The target is a bacterial DUF1858 domain-containing protein.

Target sequence: MTSSGTVVHLQSKAMDRTGITREQLETMRIKDLLDAFPETAAVLYNHFGASCFGCPAVQKERLETGVLVHQADADHFYRDVMEEIQSVRTEKLD

Starting minibinder: SPAIDELIAMAEDLKGRAANAIIEQPSREAKERIADRLIELMEKQFGDDLEEYVRQGEADAADARRLLRRLAAVVERLREVVEESANN

Co-folded model of the target and the binder:
Amino acid sequence: MTSSGTVVHLQSKAMDRTGITREQLETMRIKDLLDAFPETAAVLYNHFGASCFGCPAVQKERLETGVLVHQADADHFYRDVMEEIQSVRTEKLD
Amino acid sequence: SPAIDELIAMAEDLKGRAANAIIEQPSREAKERIADRLIELMEKQFGDDLEEYVRQGEADAADARRLLRRLAAVVERLREVVEESANN
Repeated sequence: MTSSGTVVHLQSKAMDRTGITREQLETMRIKDLLDAFPETAAVLYNHFGASCFGCPAVQKERLETGVLVHQADADHFYRDVMEEIQSVRTEKLD
Repeated sequence: SPAIDELIAMAEDLKGRAANAIIEQPSREAKERIADRLIELMEKQFGDDLEEYVRQGEADAADARRLLRRLAAVVERLREVVEESANN
């Protein structure tokens, strides 16, 4: 496990891919999610549409706001996000 | 300030999307609930961003007033949307 460049926010990556919670995701910005877990881009596109990628200012929008304004199903959205993060987590075994 | 211009553009885009989300709610109670939550999230998010840009020297007092006036107008518009769409 590579943890070079560890900062407080990033300490969630090694253990935190396995422990990321919906509560933690809700306050992340779209940009934070894409920076930490770029594999979730397709999930964002599917639930929020292409507009969340086009403008840097929109990418500062928090996920909880995005769910409401895009009228996404919160339970399904966060489940899809967590499942996508988990699928990459097992890459070292697979 | 380019930073504040970005936040203003974000607020304007969010206004339209938030209004549509409010309109589509099935009842007055649901419209009020989503609008209250969106307003709360917008005020916190934009407030946090503004504080950070001021701290970094990316925004001065005139920039802050400009953003805050635009946010107040967005909040007012969203509350109007609740009333307009609930009175059909």

All structures and binding outcomes here come from computation, and none has been checked by experiment.

Does tyrosine in place of the binder's Arg37 weaken its predicted binding to the target?

Prediction: Yes, binding is weaker. Arg37, on helix 2, forms a salt bridge with target Glu64 and rests against target Leu68. Tyrosine has no charge to pair with the glutamate, a likely cause, though the variant cannot be placed reliably on the target. The starting design remains the incumbent.

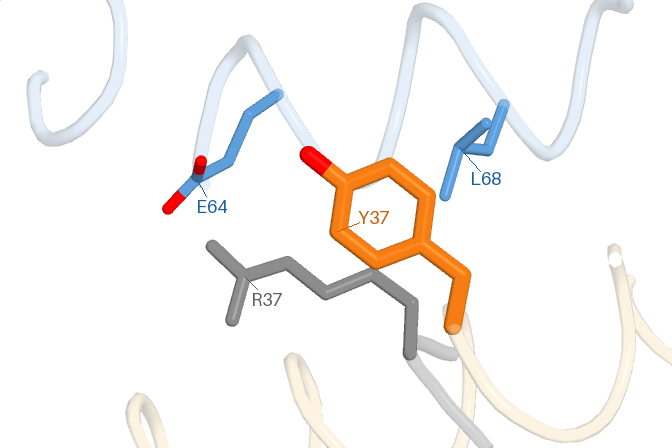
Tyrosine in place of Arg37 near target Glu64 and Leu68, with the old side chain gray, the new one orange and target residues blue. Each close-up shows one of several predicted models, with close polar atoms joined by dashes; the discussion ignores those that don't recur across predictions.

Is a variant with valine in place of Ala21 and lysine in place of Asp49 predicted to bind more strongly?

Prediction: No, it appears to bind much more weakly, and its pose is uncertain. Ala21, on helix 1, lies against target Val69 and Gln71, while Asp49, on helix 2, pairs with target Arg29. Valine may crowd the first site and lysine may repel the arginine, but their effects cannot be separated. Neither is kept.

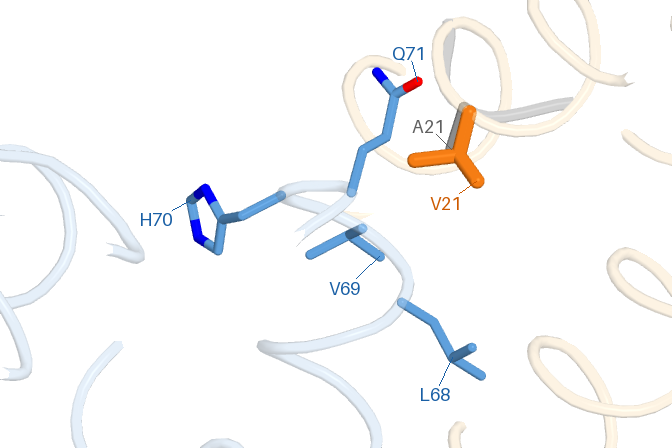
Valine in place of Ala21, laid onto the earlier design's pose, near target Val69 and Gln71.

With isoleucine in place of Leu41, is the binder stronger or weaker than the incumbent?

Prediction: Weaker. Leu41, on helix 2, contacts target Glu64. Isoleucine reaches target Thr65 and Leu68 as well, while the binder's Glu24 loses its packing against target Gln71. These contacts do not clearly explain the decline, though isoleucine's branch near the backbone may suit the helix less well. Leucine stays.

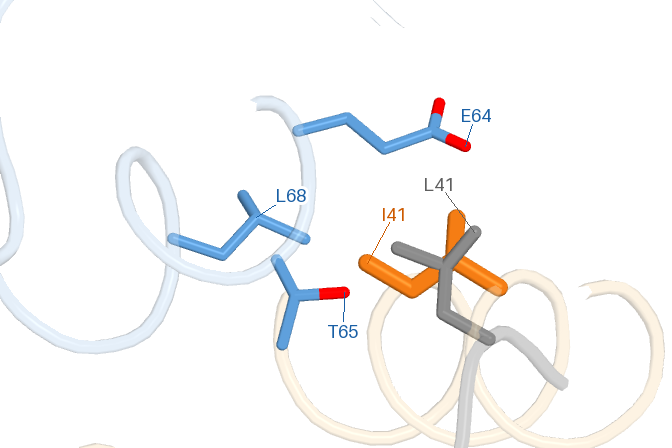
Isoleucine in place of Leu41, with target Glu64, Thr65 and Leu68.

If the binder had tyrosine in place of Ala18 and tryptophan in place of Gln45, would the complex be more or less stable?

Prediction: Less stable. Ala18, on helix 1, only grazes target Val69, and Gln45, on helix 2, hydrogen-bonds to the backbone of target Arg62. Either new ring could be hard to accommodate, but with no dependable model of the complex, the cause stays open. Both are dropped.

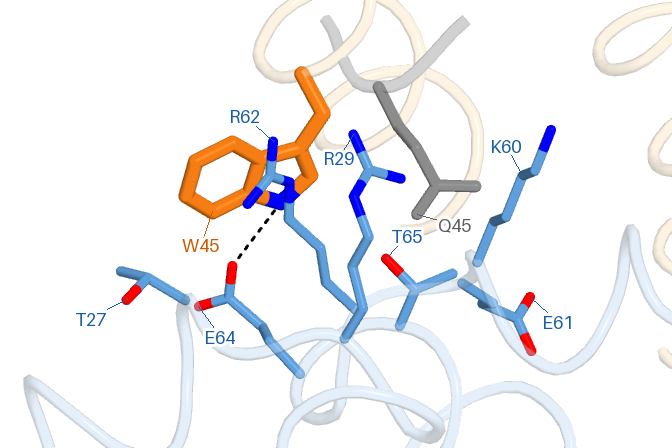
Tryptophan in place of Gln45, with target residues including Thr27, Arg62 and Glu64.

True or false: serine in place of Asp49 would cost the binder some of its binding.

Prediction: True, binding is lost. The aspartate forms a salt bridge with Arg29 in a target loop, whereas the short, neutral serine makes no lasting contact. This lone substitution suggests that the charge pair matters, and Asp49 stays.

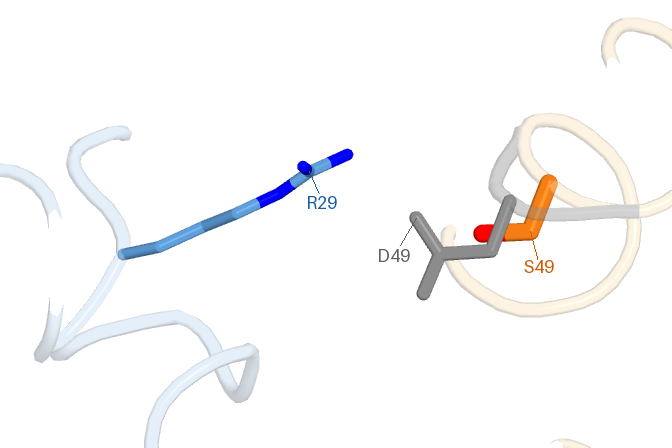
Serine in place of Asp49, with target Arg29.

Is complex formation favoured or disfavoured by phenylalanine in place of Arg37?

Prediction: Strongly disfavoured, with no trustworthy pose. Like tyrosine, phenylalanine could in principle cover target Leu68 but cannot replace the salt bridge to target Glu64. The site seems to need more than hydrophobic bulk, and the incumbent stands.

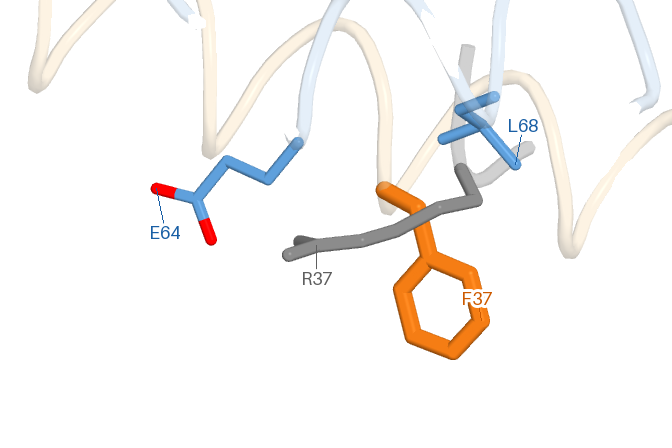
Phenylalanine in place of Arg37, with target Glu64 and Leu68.

Do serine in place of Asp13 and alanine in place of Arg17 make this a weaker binder?

Prediction: Yes, much weaker, and the binding mode becomes unclear. On helix 1, Asp13 only brushes target Val58, but Arg17 pairs with target Glu61 and leans on target Val69. Alanine can supply neither the charge nor the reach, making it the likelier culprit, although it is not tested alone. The variant is set aside.

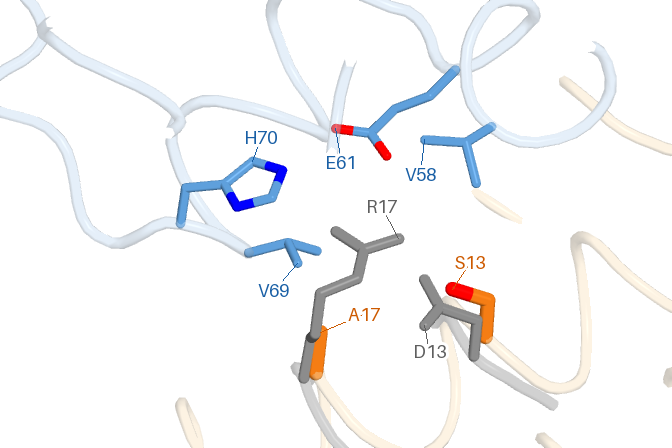
Alanine in place of Arg17 and serine in place of Asp13, with target Val58, Glu61 and Val69.

Is a variant with arginine in place of Ile23 and phenylalanine in place of Ile34 predicted to bind more strongly?

Prediction: Yes, it appears to bind much more strongly. Position 23, on helix 1, makes no persistent target contact with either residue. On helix 2, Ile34 scarcely reaches target Leu68, whereas phenylalanine packs against it. The binder's Gln45 gains a hydrogen bond to the backbone of target Lys60, while its Ala21 and Glu24 lose packing on target Val69 and Gln71, respectively. Better burial of the leucine is a plausible explanation, but the gain belongs to the pair. This variant becomes the incumbent.

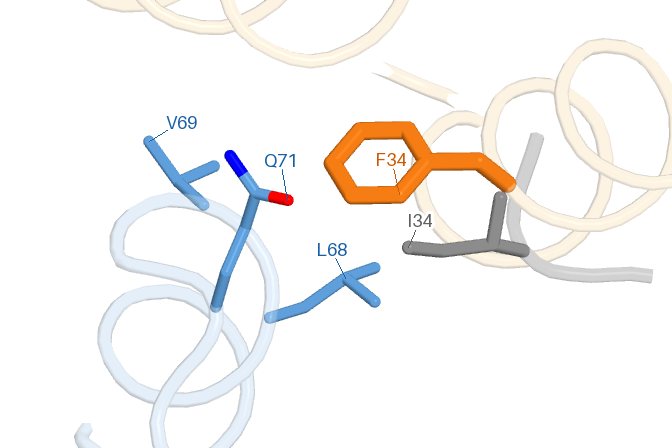
Phenylalanine in place of Ile34, with target Leu68, Val69 and Gln71.

Which better describes the variant with lysine in place of Arg17: stronger than the incumbent, or weaker?

Prediction: Neither; it binds about equally. Lysine keeps the salt bridge to target Glu61 and the contact with target Val69, though not that with target Val58. The binder's Met10 and Leu14 now touch Glu61, and its Asp13 comes close to that like charge. Either long, positive side chain seems to serve, and arginine is retained.

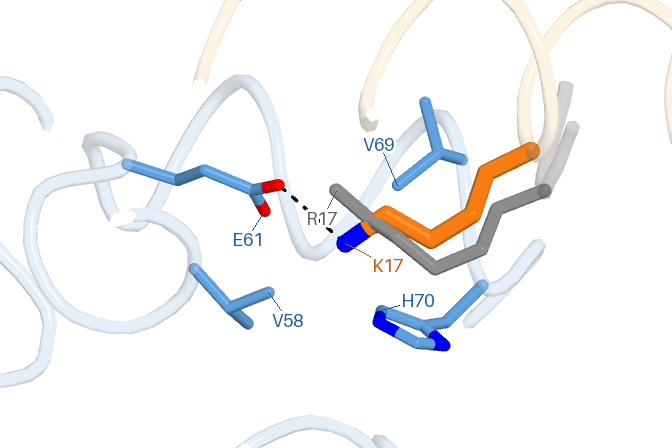
Lysine in place of Arg17, with target Val58, Glu61 and Val69.

If tyrosine went in place of Gln45, would the complex be more or less stable?

Prediction: More stable. Glutamine touches target Arg62 and hydrogen-bonds to the target backbone at Lys60 and Arg62. Tyrosine instead packs against target Thr27, Arg62 and Glu64 and hydrogen-bonds to Glu64. The salt bridge to Arg62 passes from the binder's Asp48 to its Asp49, and its Leu14 gains contact with target Val69. A broad ring with a polar tip probably suits this polar patch, so the earlier tryptophan variant is no argument against all aromatics here. Tyr45 joins the incumbent.

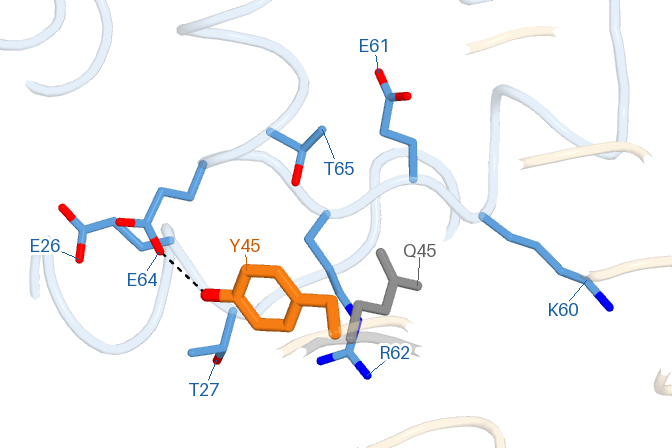
Tyrosine in place of Gln45, with target residues including Thr27, Arg62 and Glu64.

True or false: aspartate in place of Glu24, with lysine in place of Arg79, would cost the binder some binding.

Prediction: False; binding is retained at about the same level. The shorter acid, on helix 1, still hydrogen-bonds to target Gln71, and position 79, on helix 3, engages the target with neither residue. Both substitutions preserve charge, and neither is carried forward.

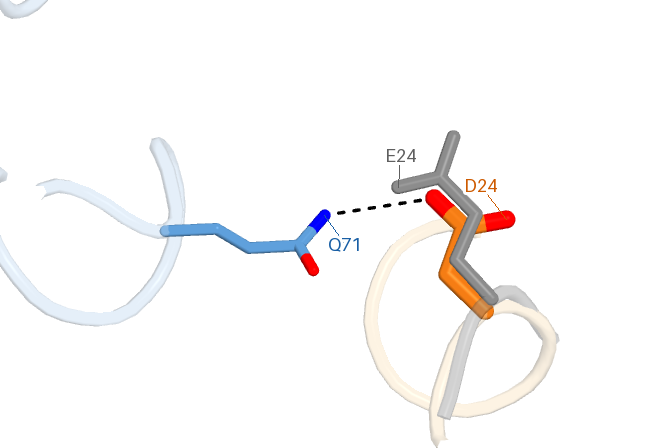
Aspartate in place of Glu24, with target Gln71.

Is complex formation favoured or disfavoured by glycine in place of Leu14 and methionine in place of Ala21?

Prediction: Strongly disfavoured. Glycine gives up the packing of Leu14 against target Thr65 and Val69, and may also loosen helix 1. Methionine adds target Val69 to alanine's contact with Gln71, but the binder's Glu24 and Gln25 lose their hydrogen bonds to that glutamine. Both substitutions could contribute, and both are discarded.

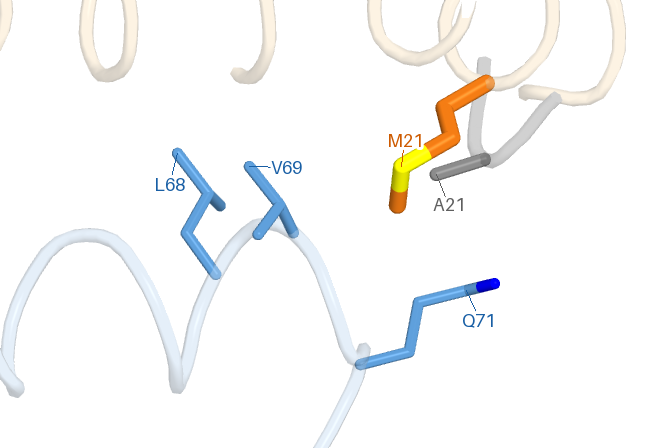
Methionine in place of Ala21, with target Leu68, Val69 and Gln71.

Does phenylalanine in place of Leu67 make this a weaker binder?

Prediction: No, binding is essentially unchanged. Neither residue at this helix 3 position holds a contact with the target, so the larger ring appears to add nothing. The incumbent keeps leucine.

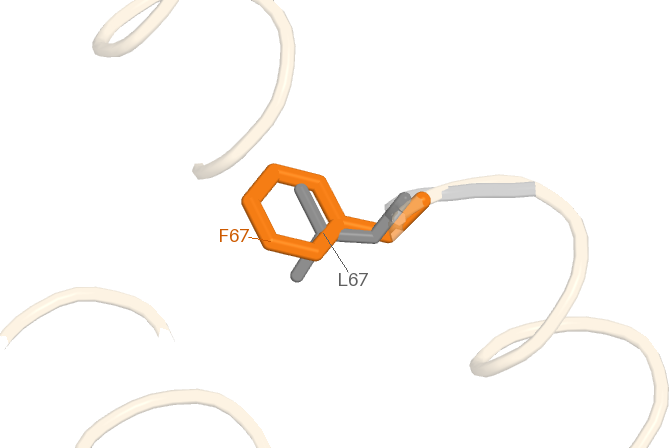
Phenylalanine in place of Leu67, with no target residue near enough to be drawn.

Is a variant with serine in place of Glu24 and glutamate in place of Asp49 predicted to bind more strongly?

Prediction: No, it appears to bind far more weakly. Serine preserves the hydrogen bond to target Gln71. Aspartate pairs with target Arg29 and Arg62, but the longer glutamate holds only Arg29, leaving Arg62 to the binder's Asp48. The binder's Tyr45 loses its hydrogen bond to target Glu64, and its Leu14 loses target Val69. Like charges also meet: binder Asp13 with target Glu61, and binder Lys44 with target Arg62. The interface seems to shift, and neither substitution can be singled out. Neither is adopted.

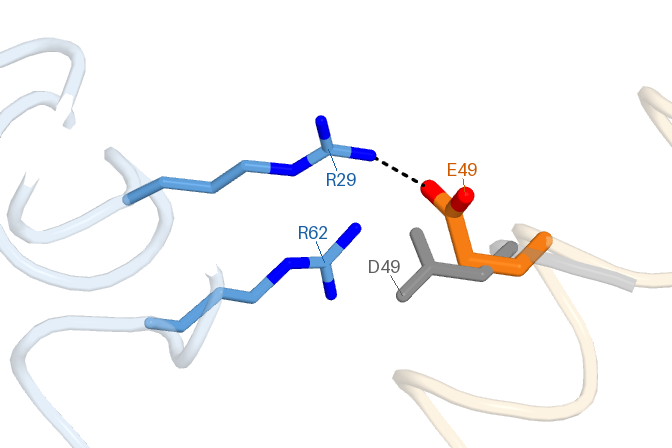
Glutamate in place of Asp49, with target Arg29 and Arg62.

With phenylalanine in place of Arg37 and serine in place of Asp48, is the binder stronger or weaker than the incumbent?

Prediction: Much weaker, with no well-defined pose. Asp48, on helix 2, now only skims target Arg62, whereas Arg37 still pairs with target Glu64 and covers Leu68. Phenylalanine alone was very costly in the starting design, so it probably accounts for much of this loss. The incumbent is unchanged.

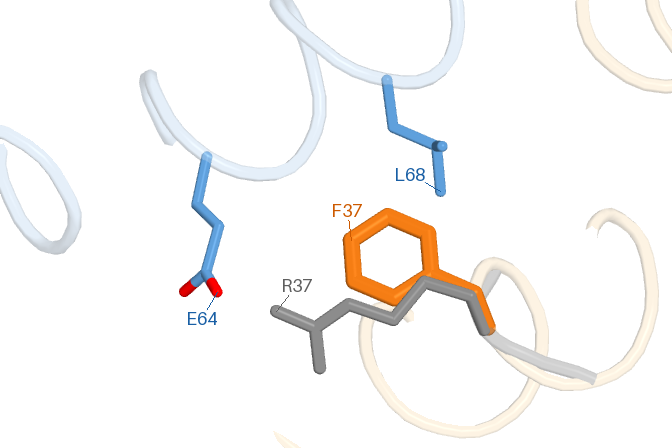
Phenylalanine in place of Arg37, laid onto the earlier design's pose, with target Glu64 and Leu68.

If leucine went in place of Ala21, would the complex be more or less stable?

Prediction: Far less stable. Alanine sits against target Gln71, and the leucine variant cannot be positioned with confidence. Together with the valine and methionine variants, this isolated substitution suggests there is little room for a larger side chain. Alanine stays.

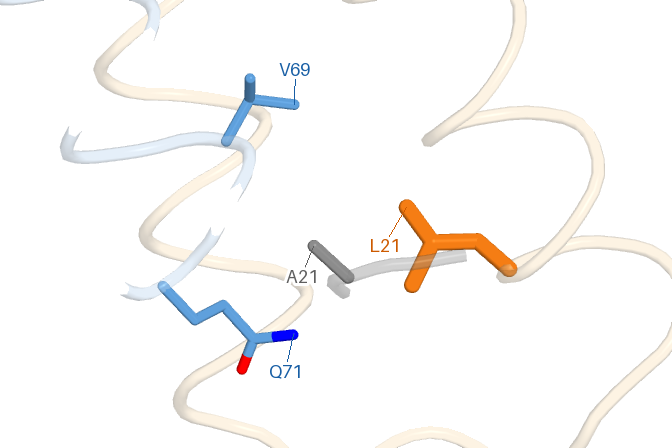
Leucine in place of Ala21, laid onto the earlier design's pose, near target Val69 and Gln71.

True or false: alanine in place of Met10, with phenylalanine in place of Leu14, would cost the binder some binding.

Prediction: True, binding is lost. Met10, on helix 1, lies against target Ala57 and Lys60, while alanine only just reaches Ala57. Phenylalanine keeps leucine's contacts with target Thr65 and Val69, and the binder's Phe34 picks up target Gln71. Lost packing at position 10 is the more evident explanation, though a poorly fitting ring cannot be excluded. Neither substitution is kept.

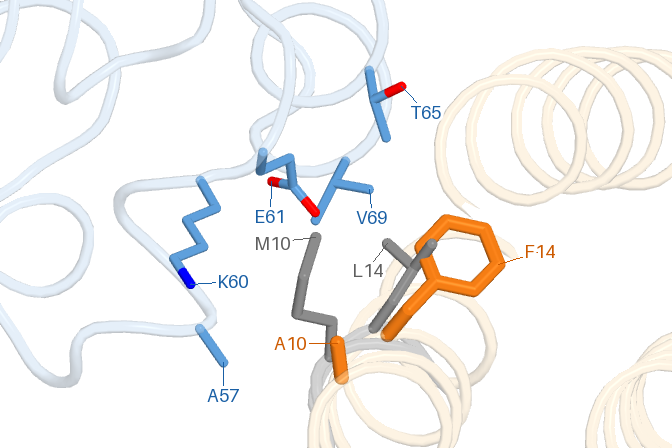
Phenylalanine in place of Leu14 and alanine in place of Met10, with target Ala57, Lys60, Thr65 and Val69.

Is complex formation favoured or disfavoured by valine in place of Phe34 and asparagine in place of Lys44?

Prediction: Strongly disfavoured. On helix 2, Phe34 covers target Leu68, and Lys44 forms a salt bridge with target Glu64. Neither shorter replacement keeps hold of the target, and the binder's Leu14 loses target Val69. Lost packing and lost charge pairing may both matter, and the incumbent stands.

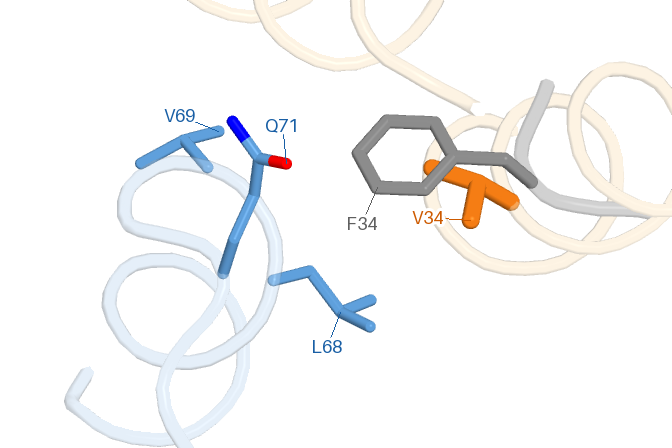
Valine in place of Phe34, with target Leu68, Val69 and Gln71.

Do tyrosine in place of Met10 and leucine in place of Phe46 make this a weaker binder?

Prediction: No, a stronger one. Tyrosine keeps methionine's contacts with target Ala57 and Lys60, extends to target Pro56 and Glu61, and hydrogen-bonds to Glu61. The binder's Leu7 and Asp13 gain packing on target Lys60 and Pro56, respectively, and its Tyr53 hydrogen-bonds to Lys60. Position 46, on helix 2, has no stable target contact before or after. Tyrosine is the more obvious contributor, but leucine could help by altering the binder's own packing. Both are carried forward.

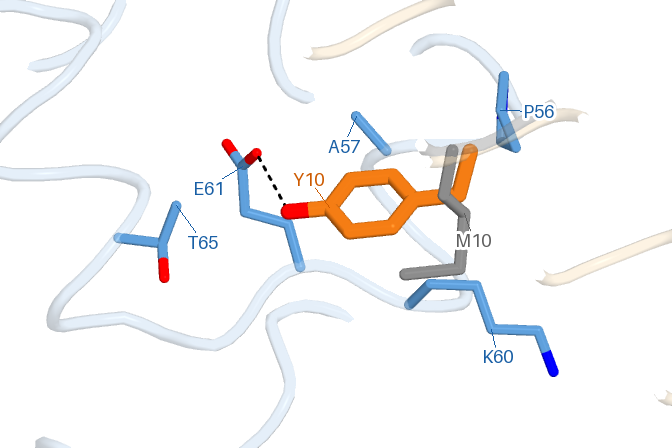
Tyrosine in place of Met10, with target Pro56, Ala57, Lys60 and Glu61.

The best design overall carries Tyr10, Arg23, Phe34, Tyr45 and Leu46. It has a confidently modelled interface and is predicted to bind much more strongly than the starting design.

Final sequence: SPAIDELIAYAEDLKGRAANAIREQPSREAKERFADRLIELMEKYLGDDLEEYVRQGEADAADARRLLRRLAAVVERLREVVEESANN

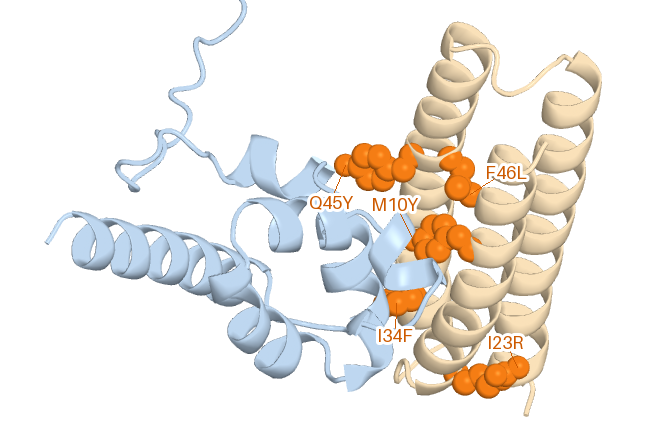
The final complex, with the target pale blue, the binder pale orange and the side chains that differ from the start as orange spheres.

Against this target, the predictions favor a binder whose first two helices cover a hydrophobic patch and pair with the charges around it. Binder Leu14 covers target Thr65 and Val69, while Phe34, Leu38 and Leu41 gather around target Leu68. Tyrosine at binder position 45 combines packing with a hydrogen bond to target Glu64, and tyrosine at 10 does the same with target Glu61, although it and Phe34 each arrived alongside another substitution.

The favored charges on the binder are arginine at 37 for target Glu64, arginine or lysine at 17 for target Glu61, and aspartate at 49 for target Arg29 and Arg62. At position 24, either acid appears able to hydrogen-bond to target Gln71, and position 21 is best left as alanine.

The predictions argue against aromatics at binder position 37, bulk at 21, isoleucine at 41 and removing the charge at 49. More tentatively, since these substitutions came in pairs, they also discourage small side chains at 10, 14, 17, 34 and 44.